Q: What part of PurS, the phosphoribosylformylglycinamidine synthase subunit from an unclassified Candidatus Omnitrophota, does this antibody cover? Here are the two partners, an Fv with a heavy chain (HC) and a light chain (LC), each numbered straight along its sequence.
Target, PurS: MRAHVYVTLKPGLLDAQGKTIKSALESLGFKGVKEVRVGKYLELDLNHGGTKAAKRDVARMCQKLLANPVVETYQIAIDQR
Starting antibody: VH: QVQLVQSGAEVKKPGSSVKVSCKASGGSIRNKVISWVRQAPGQGLEWMGWIVLLLRKTNYAQKFQGRVIITADESSNTAYMELNSLKSEDTAVYYCAKGMSDDDDDPNVVEFGALDIWGQGTMVTVSS VL: DIVLTQTPLSLPVSLGDQASISCRSSQSLVGSNGNSSLHWYLQKPGQSPKLLIYKASDRASGVPDRFSGSGSGTDFTLKISRVEAEDLGVYFCSQMTLGEPTTFGAGTKLELK

Structure prediction before any mutation:
Amino acid sequence: MRAHVYVTLKPGLLDAQGKTIKSALESLGFKGVKEVRVGKYLELDLNHGGTKAAKRDVARMCQKLLANPVVETYQIAIDQR
Amino acid sequence: QVQLVQSGAEVKKPGSSVKVSCKASGGSIRNKVISWVRQAPGQGLEWMGWIVLLLRKTNYAQKFQGRVIITADESSNTAYMELNSLKSEDTAVYYCAKGMSDDDDDPNVVEFGALDIWGQGTMVTVSS
Amino acid sequence: DIVLTQTPLSLPVSLGDQASISCRSSQSLVGSNGNSSLHWYLQKPGQSPKLLIYKASDRASGVPDRFSGSGSGTDFTLKISRVEAEDLGVYFCSQMTLGEPTTFGAGTKLELK
């Protein structure tokens, strides 16, 4: 079982890294960039016996470690393969 | 329980486009895999692509890349499949289908797996 | 793409017979937890497909226990212990993962002799 975890800053929060990247892209001549948001992507290979338990555990991993719940959101895709 | 209701049958000329809708009720499609699958008369099932709004991702079968556009609108809880440059070989029943999820539906989690709920199908006939 | 090969393509039966349908995958479908991402659907005449079996062996809600799925890795089997009239139609195996195009077997038509 594989879990795909996407972690980004909550909407409306300042993304200083994203703003820096946007400015750099504009200075390189790329126009039309409205916003840059930077995040994390993690692939987890899991030895779970059940999908329900795996989903719960990955959500807990995000809440405890993989995301900062104060400033970040996460999305989880579970691939049953 | 989620239900999927598709738009009605269409008759199209070669070279035109069709857009089939798939409205969900009984649950949000935001964190569900919505797949489009077609079936030509007397033939098997052929996957066209999927959309996951939660991830802002689509995936298309190579055969349809460049001709198919799959979209969805969270506010209307409706997915759409548009197929362009229609040919007679595109005559088929078009299905939308929802990937299954368990009973503790976490809105931040989408699950890739079996298609547990299917729409009624939309017949698209392409004739010259 | 992952190719799913179903055999037989047509399976004539009498009511009350046991039926067995095979699906072979060109690649292993087993995940790290031992589960297989192989699913079975039944399409009755004039109807949409319906999920019968998911993850090789789990019955969907409302599916009678005369249906059973087995297999792991590349070789999978759907069995019907006693065929009833409502079981007639076309059976499809399928796989679906995030990293691969979804594919279906060609179908097995279960029909009366």
């Amino acid at each position: 079982m594989r879990a795909h975890v996407y972690v980004t800053l909550k909407p409306g929060l300042l993304d200083a890294q994203g703003k820096t990247i946007k400015s750099a892209l504009e200075s390189l001549g790329f126009k039309g960039v409205k916003e840059v948001r930077v995040g994390k992507y993690l692939e987890l290979d899991l030895n779970h016996g059940g999908t329900k338990a795996a989903k719960r555990d990955v959500a807990r991993m995000c809440q405890k470690l993989l995301a900062n719940p104060v400033v970040e959101t996460y999305q989880i895709a579970i691939d049953q393969r | 329980q989620v239900q999927l209701v598709q738009s009605g049958a269409e008759v199209k000329k070669p070279g035109s486009s069709v857009k089939v809708s798939c409205k969900a009720s009984g649950g949000s499609i935001r964190n569900k895999v919505i797949s489009w699958v077609r079936q030509a008369p007397g033939q098997g099932l052929e996957w066209m692509g999927w959309i996951v709004l939660l991830l802002r991702k689509t995936n298309y079968a190579q055969k349809f890349q460049g001709r198919v556009i799959i979209t969805a609108d969270e506010s209307s809880n409706t997915a759409y499949m548009e197929l362009n440059s229609l040919k007679s070989e595109d005559t088929a029943v078009y299905y939308c289908a929802k990937g299954m999820s368990d009973d503790d539906d976490d809105p931040n989690v989408v699950e890739f797996g079996a298609l547990d709920i299917w729409g009624q199908g939309t017949m698209v006939t392409v004739s010259s | 793409d992952i190719v799913l090969t179903q055999t037989p393509l047509s399976l004539p039966v009498s009511l009350g017979d046991q039926a067995s349908i095979s699906c072979r995958s060109s690649q292993s479908l087993v995940g790290s937890n031992g589960n297989s991402s192989l699913h079975w659907y039944l399409q009755k005449p004039g109807q949409s497909p319906k999920l019968l079996i998911y993850k090789a062996s789990d019955r969907a809600s409302g599916v009678p226990d005369r249906f059973s799925g087995s297999g792991s890795g590349t070789d999978f089997t759907l069995k019907i212990s006693r065929v009833e009239a409502e079981d007639l139609g076309v059976y499809f195996c399928s796989q679906m993962t995030l990293g691969e195009p979804t594919t279906f077997g060609a179908g097995t038509k279960l029909e009366l002799k």

A: It covers a strand, a helix and the chain's tail. The target strand Y74 to D79 runs through the middle, and HC CDR-H3 lies along it, with N108, V110 and F112 pairing backbone to backbone with I76 and I78. Beside it, the target helix offers T51 and two positive charges, K52 and K55, which face acidic CDR-H3 residues. HC CDR-H2 reaches target Y6 and Q75 with two leucines. The LC covers target M1, H4, the L46 to H48 stretch and R81 at the tail. Every structure and outcome discussed here is computed; none has been measured.

Q: Trial 1 joins two mutations in CDR-H3, HC M100K and HC E111D. M100 has no steady contact with the target, while E111 packs against target T51 and K55 and forms a salt bridge with K55. Would the double variant be predicted to bind the target less well than the starting antibody, our current lead?

A: Yes, less well, by a plain margin in the prediction, so neither mutation is kept. The model offers no trustworthy placement for either new side chain. Aspartate keeps the negative charge but is shorter than glutamate, which may weaken its reach to K55. M100K changes at the same time, so the blame can't be assigned.

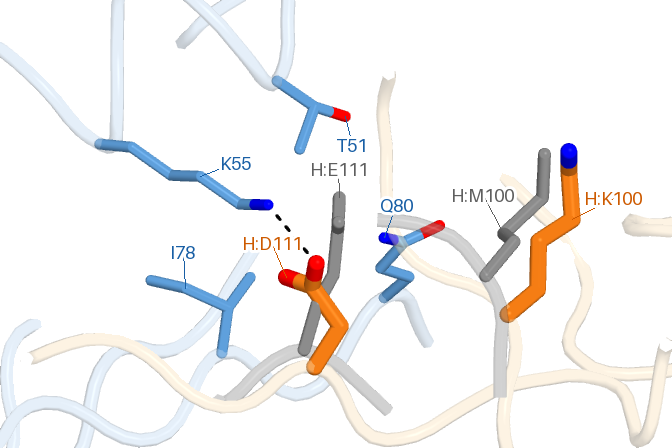
Close-up of HC E111D and HC M100K, with the old side chains in gray, the new ones in orange and target residues T51, K55, I78 and Q80 in blue. The close-ups each come from a single predicted structure, whose polar contacts are dashed; the discussion ignores those that don't recur across predictions.

Q: Trial 2 pairs HC L55Y in CDR-H2 with LC G31A in CDR-L1. L55 packs on target Y6, and G31 only grazes target M1 and R81. Does this variant show enhanced predicted affinity over the current lead?

A: No, diminished, and the predicted drop is large. The lead stays as it was. Neither new residue is placed reliably, so the contacts can't explain the loss. Tyrosine is bulkier than leucine and may not fit against Y6, but G31A could also contribute.

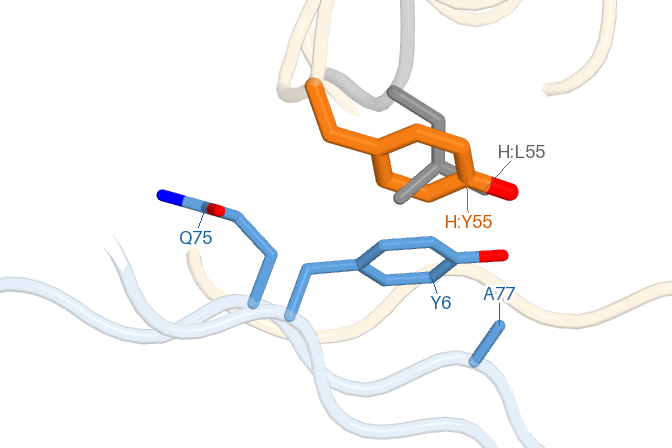
Close-up of HC L55Y near target residues Y6, Q75 and A77.

Q: Trial 3 is a single mutation, HC V110I, in the middle of CDR-H3. V110 pairs through its backbone with target I76 and I78, and its side chain packs on A77. I'm curious whether isoleucine is predicted to leave the target bound more firmly than the current lead does.

A: No, far less firmly, according to the prediction, and V110 stays. The model has no dependable position for the isoleucine. It is only slightly larger than valine and just as greasy, so the likely problem is space: there may be no room beside A77 for the extra carbon.

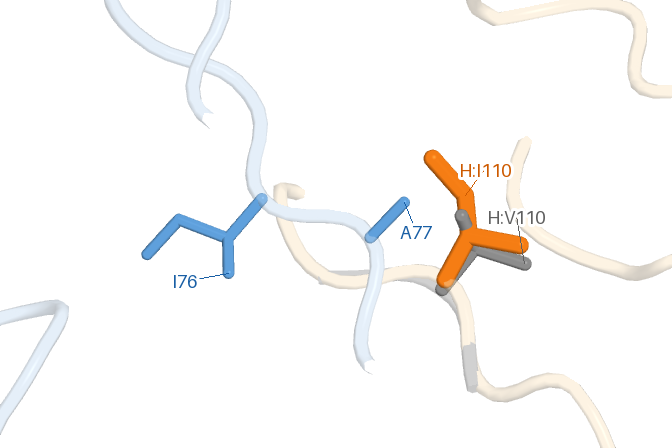
Close-up of HC V110I near target residues I76 and A77.

Q: Trial 4 returns to the glutamate in CDR-H3 with HC E111S alone. E111 still packs on target T51 and K55 and holds its salt bridge with K55. How would you rate this as a modification to the binder's predicted binding?

A: Harmful, most likely, with a plain predicted loss, so E111 remains. The serine's own contacts are uncertain in the model. Serine is short and uncharged, so it cannot form a salt bridge with K55, and that is the probable cost.

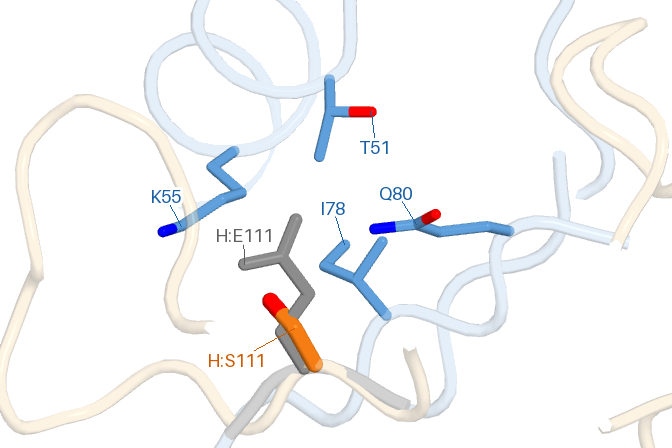
Close-up of HC E111S, laid onto the earlier design's pose, with target residues T51, K55, I78 and Q80.

Q: Trial 5 moves to CDR-L3 with LC L98M. L98 packs on target H4 and D79, and its backbone hydrogen-bonds to D79. Will methionine let the binder engage the target more strongly, as far as the model can tell?

A: Yes, more strongly, by a plain predicted margin. LC L98M is carried forward, giving a new current lead. M98 keeps every contact L98 had, and HC F112 now also packs on target D79. Methionine is the more flexible side chain and may let its neighbors settle closer, though the contacts offer only modest support for that.

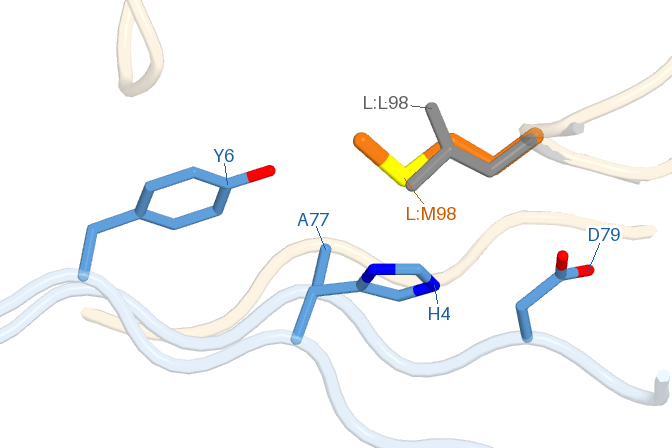
Close-up of LC L98M near target residues H4, Y6, A77 and D79.

Q: Trial 6 puts two aromatic residues into CDR-H3, HC D103Y and HC V109F. D103 has no steady target contact, and V109 packs on target K55 and I76. Is this variant predicted to bind the target more tightly than the current lead does?

A: No, much less tightly in the prediction, and both mutations are dropped. F109 actually touches more of the target, adding A59 and I78 to K55 and I76, while Y103 still has no steady contact. Elsewhere, HC D104 loses target K52, HC F112 loses D79 and LC N33 loses M1. The added bulk may push the loop out of place, but the pair can't be separated.

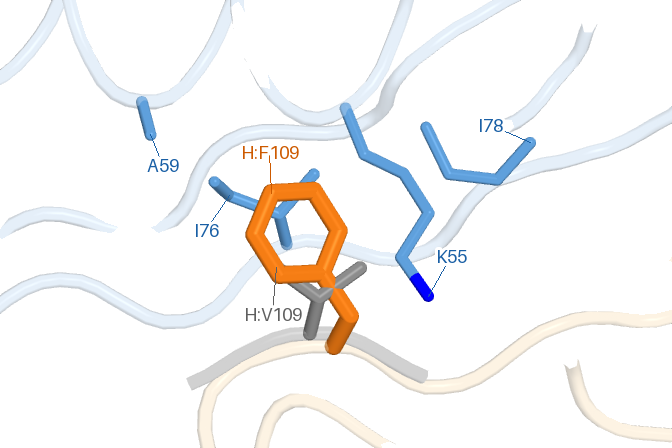
Close-up of HC V109F near target residues K55, A59, I76 and I78.

Q: Trial 7 combines HC L55P in CDR-H2 with LC N33S in CDR-L1. L55 packs on target Y6. N33 packs on target M1 and N47, and its side chain hydrogen-bonds to the backbone of H48. Would the variant be expected to bind less well than the current lead?

A: Yes, far less well by prediction, so both original residues stay. Neither replacement has a reliable modelled position. Proline stiffens the backbone and serine is shorter than asparagine, so either change could cost contacts. The trial doesn't show which one matters more.

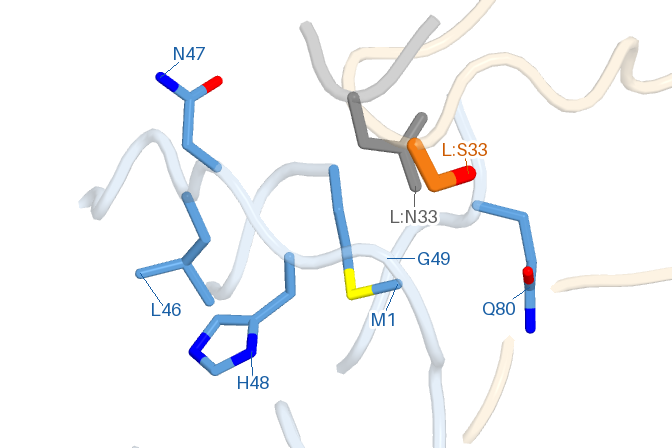
Close-up of LC N33S near target residues M1, L46, N47, H48, G49 and Q80.

Q: Trial 8 is HC K57W, at the far end of CDR-H2, where K57 makes only slight contact with target Y6. Does tryptophan bring enhanced predicted affinity over the current lead?

A: No, diminished, and by a large predicted margin. K57 is retained. The model can't settle where the tryptophan goes, so there are no new contacts to judge. Its size is the likeliest trouble, since a large ring system replaces a slim, flexible chain.

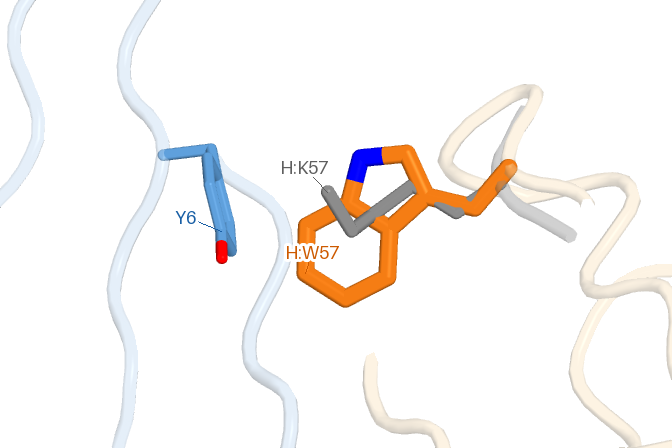
Close-up of HC K57W near target residue Y6.

Q: Trial 9 is LC G99K in CDR-L3, where G99 just brushes target D79. Would you expect the added lysine to leave the target bound more firmly than the current lead does?

A: Just as firmly, in the model's estimate, so the lead is unchanged and G99 stays. The lysine forms a salt bridge with target E43 but also sits near the positive charge of target R2. The attraction and the repulsion may roughly cancel.

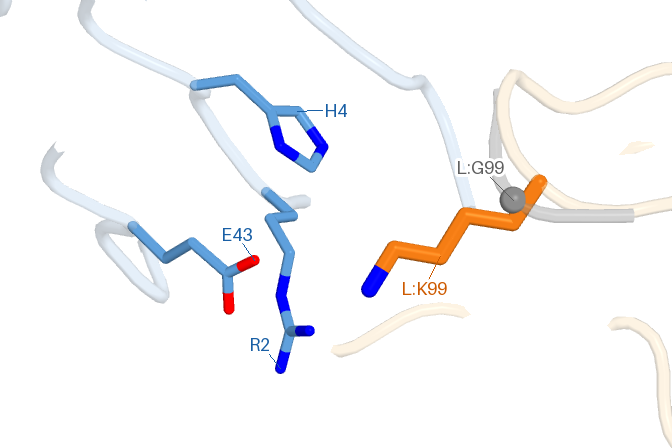
Close-up of LC G99K near target residues R2, H4 and E43.

Q: Trial 10 revisits CDR-L3 with LC M98F. M98 packs on target H4 and D79, with a backbone hydrogen bond to D79. How does this rate as a modification to the predicted binding?

A: Harmful, most likely, with a plain predicted loss. M98 stays. Phenylalanine keeps those contacts and adds target A77, yet HC F112 no longer packs on D79. The rigid ring may crowd F112, so a gain at one position can be paid for next door.

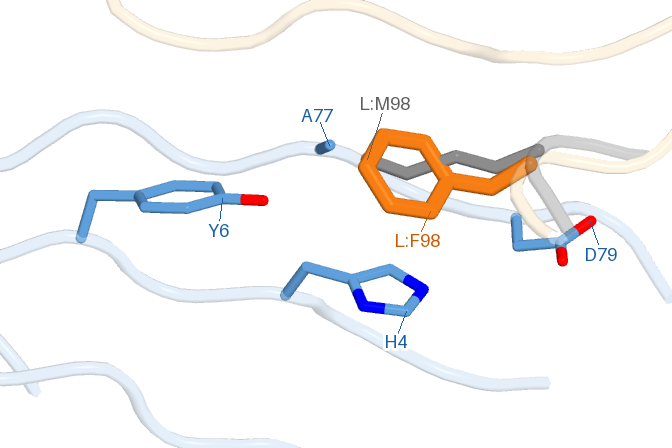
Close-up of LC M98F near target residues H4, Y6, A77 and D79.

Q: Trial 11 brings HC L55Y back, this time with LC M96N in CDR-L3. L55 packs on target Y6, and M96 has only a faint contact with target D79. Will this pair let the binder engage the target more strongly in the model?

A: No, far less strongly by prediction, and neither mutation is adopted. Both new side chains lack a trustworthy placement. L55Y has now appeared in two variants with large predicted losses and different partners. That makes tyrosine's bulk here more suspect, though it has never been tried alone.

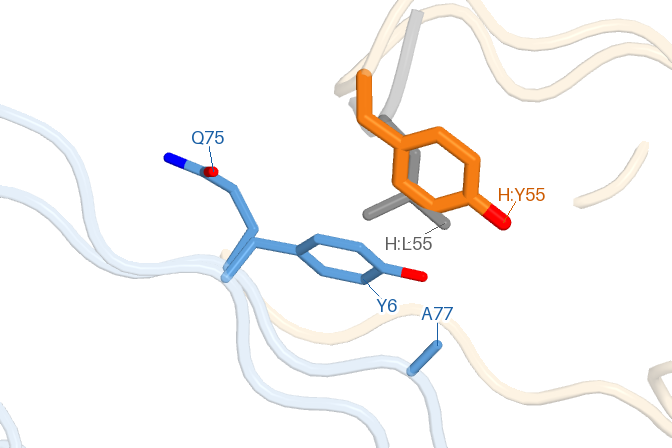
Close-up of HC L55Y, laid onto the earlier design's pose, with target residues Y6, Q75 and A77.

Q: Trial 12 is HC V110K, back at the center of CDR-H3. V110 pairs by backbone with target I76 and I78 and packs on A77. Is lysine predicted to bind the target more tightly than the current lead does?

A: No, much less tightly, the model predicts, so valine stays again. The lysine has no dependable position. It is longer than valine and charged, a poor match for a spot beside A77 where even isoleucine was predicted to cost a lot.

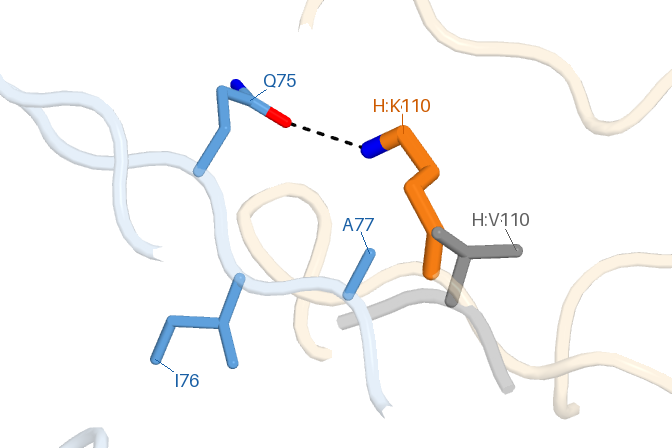
Close-up of HC V110K near target residues Q75, I76 and A77.

Q: Trial 13 is HC M100L, near the start of CDR-H3, where M100 has no steady contact with the target. Would the leucine variant be predicted to bind less well than the current lead?

A: No, it is predicted to bind better, by a plain margin. HC M100L is carried forward and joins LC L98M in the new lead. L100 doesn't steadily touch the target either. The changes are further along the loop: HC D105 packs on target K55 and forms a salt bridge with it, and HC D106 packs on A59, while HC D104 stops packing on K52. Leucine may help the loop hold a better shape, but the contacts don't show how.

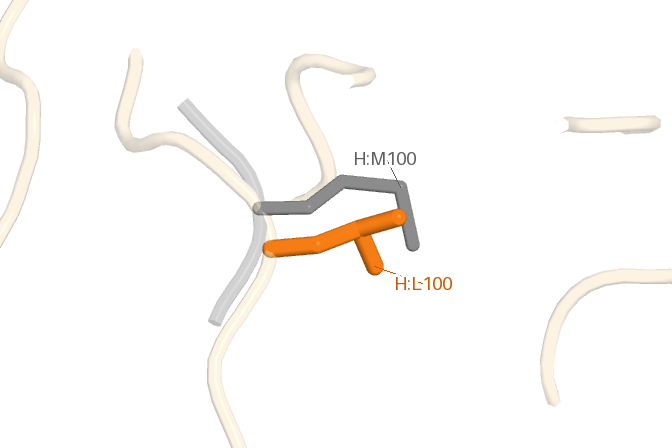
Close-up of HC M100L, with no target residue close enough to be drawn.

Q: Trial 14 makes two mutations in the LC, V30L in CDR-L1 and T97S in CDR-L3. V30 has no steady target contact, and T97 lightly touches target D79 and R81. Does the variant show enhanced predicted affinity over the current lead?

A: Yes, enhanced, by a plain predicted margin, and both mutations are carried forward. S97 now packs on target R81, and L30 just reaches it. Nearby, LC S37 packs on target Q80 and LC Q95 hydrogen-bonds to R81. The smaller serine may let the LC close in around the tail, but the two mutations came together and share the credit.

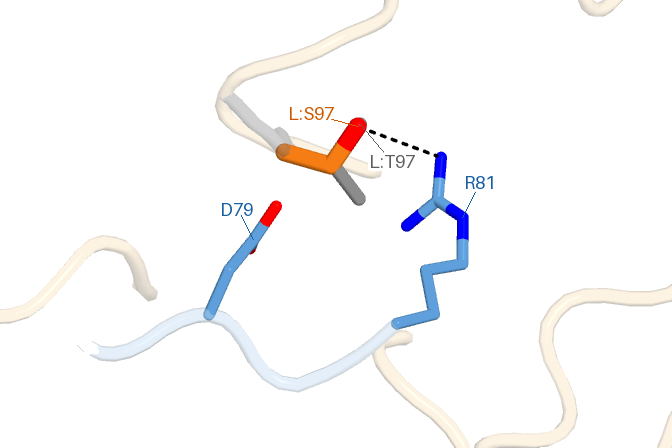
Close-up of LC T97S near target residues D79 and R81.

Q: Trial 15 alters CDR-L1 twice, with LC G31P and LC S37N. G31 lightly touches target M1, Q80 and R81. S37 packs on target Q80 and hydrogen-bonds to R81. I'd like to know whether this is predicted to leave the target bound more firmly than the current lead does.

A: No, far less firmly, in the prediction, and the lead keeps G31 and S37. P31 packs on R81 and N37 still packs on Q80, but the hydrogen bond from position 37 to R81 is gone. So are LC N35's bond to the backbone of target G49, LC Q95's bond to R81 and LC S97's packing on R81. Proline's stiffness may have shifted the loop, though S37N could be equally responsible.

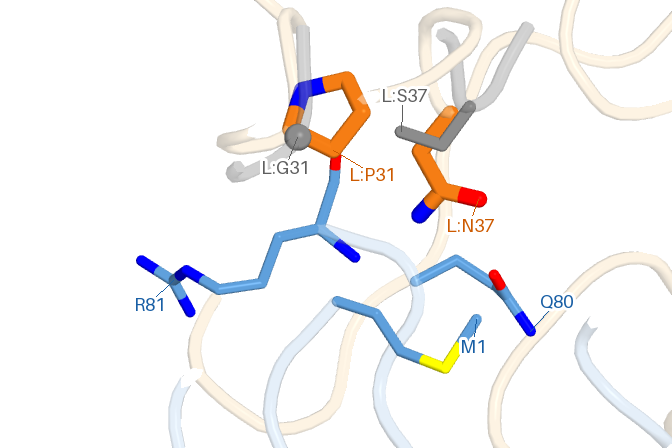
Close-up of LC S37N and LC G31P near target residues M1, Q80 and R81.

Q: Trial 16 is LC S37L alone. S37 packs on target Q80 and hydrogen-bonds to R81. How would you rate leucine here as a modification to the predicted binding?

A: Harmful, most likely, and the predicted loss is large, so S37 stays. L37 packs on both Q80 and R81, and LC S32 gains a backbone pairing with Q80. But leucine's side chain can't hydrogen-bond to R81, which may be part of the cost. HC D105 and D106 also lose their contacts with target K55 and A59, a distant effect the mutation doesn't readily explain.

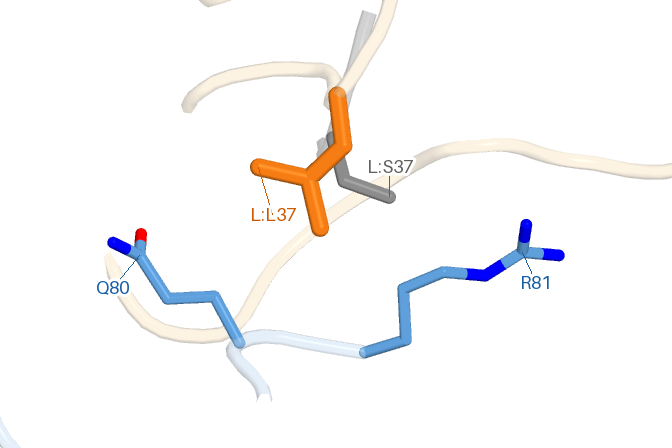
Close-up of LC S37L near target residues Q80 and R81.

Q: Which design stands as the best overall, then?

A: The lead from trial 14, which carries HC M100L with LC V30L, T97S and L98M. It is predicted to bind far better than the starting antibody.
Best design: VH: QVQLVQSGAEVKKPGSSVKVSCKASGGSIRNKVISWVRQAPGQGLEWMGWIVLLLRKTNYAQKFQGRVIITADESSNTAYMELNSLKSEDTAVYYCAKGLSDDDDDPNVVEFGALDIWGQGTMVTVSS VL: DIVLTQTPLSLPVSLGDQASISCRSSQSLLGSNGNSSLHWYLQKPGQSPKLLIYKASDRASGVPDRFSGSGSGTDFTLKISRVEAEDLGVYFCSQMSMGEPTTFGAGTKLELK

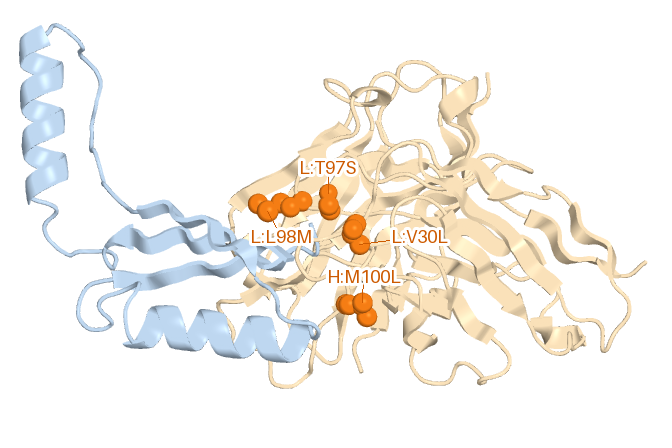
The whole final complex, with the target in pale blue, the binder in pale orange and the side chains that differ from the start as orange spheres.

Q: What does this target want from a binder?

A: The predictions favor a snug CDR-H3 along the target strand. HC V110 should stay a small, greasy valine, since both larger replacements, one of them charged, were predicted to cost a lot. Acidic residues should face target K52 and K55. HC E111 appears to need both its charge and its length, although the evidence on length comes from a paired trial. HC M100L helps in the model without touching the target, so residues behind the interface deserve attention too.

In CDR-H2, the predictions favor keeping leucine at HC 55 against target Y6, though its replacements were always tested with a partner, and avoiding tryptophan at HC 57. In the LC, position 98 suits a flexible, greasy methionine better than leucine or phenylalanine. Around the target's tail, small polar side chains look best: serine at LC 37 to hydrogen-bond with R81, and probably serine at LC 97, which was tested only alongside V30L. LC N33 is probably worth keeping for its bond to the backbone of H48, though it too was changed only in a pair. Above all, avoid judging a mutation by its own new contacts: extra bulk at HC 109, LC 98 and LC 37 touched more of the target, yet each of those variants was predicted to bind less well.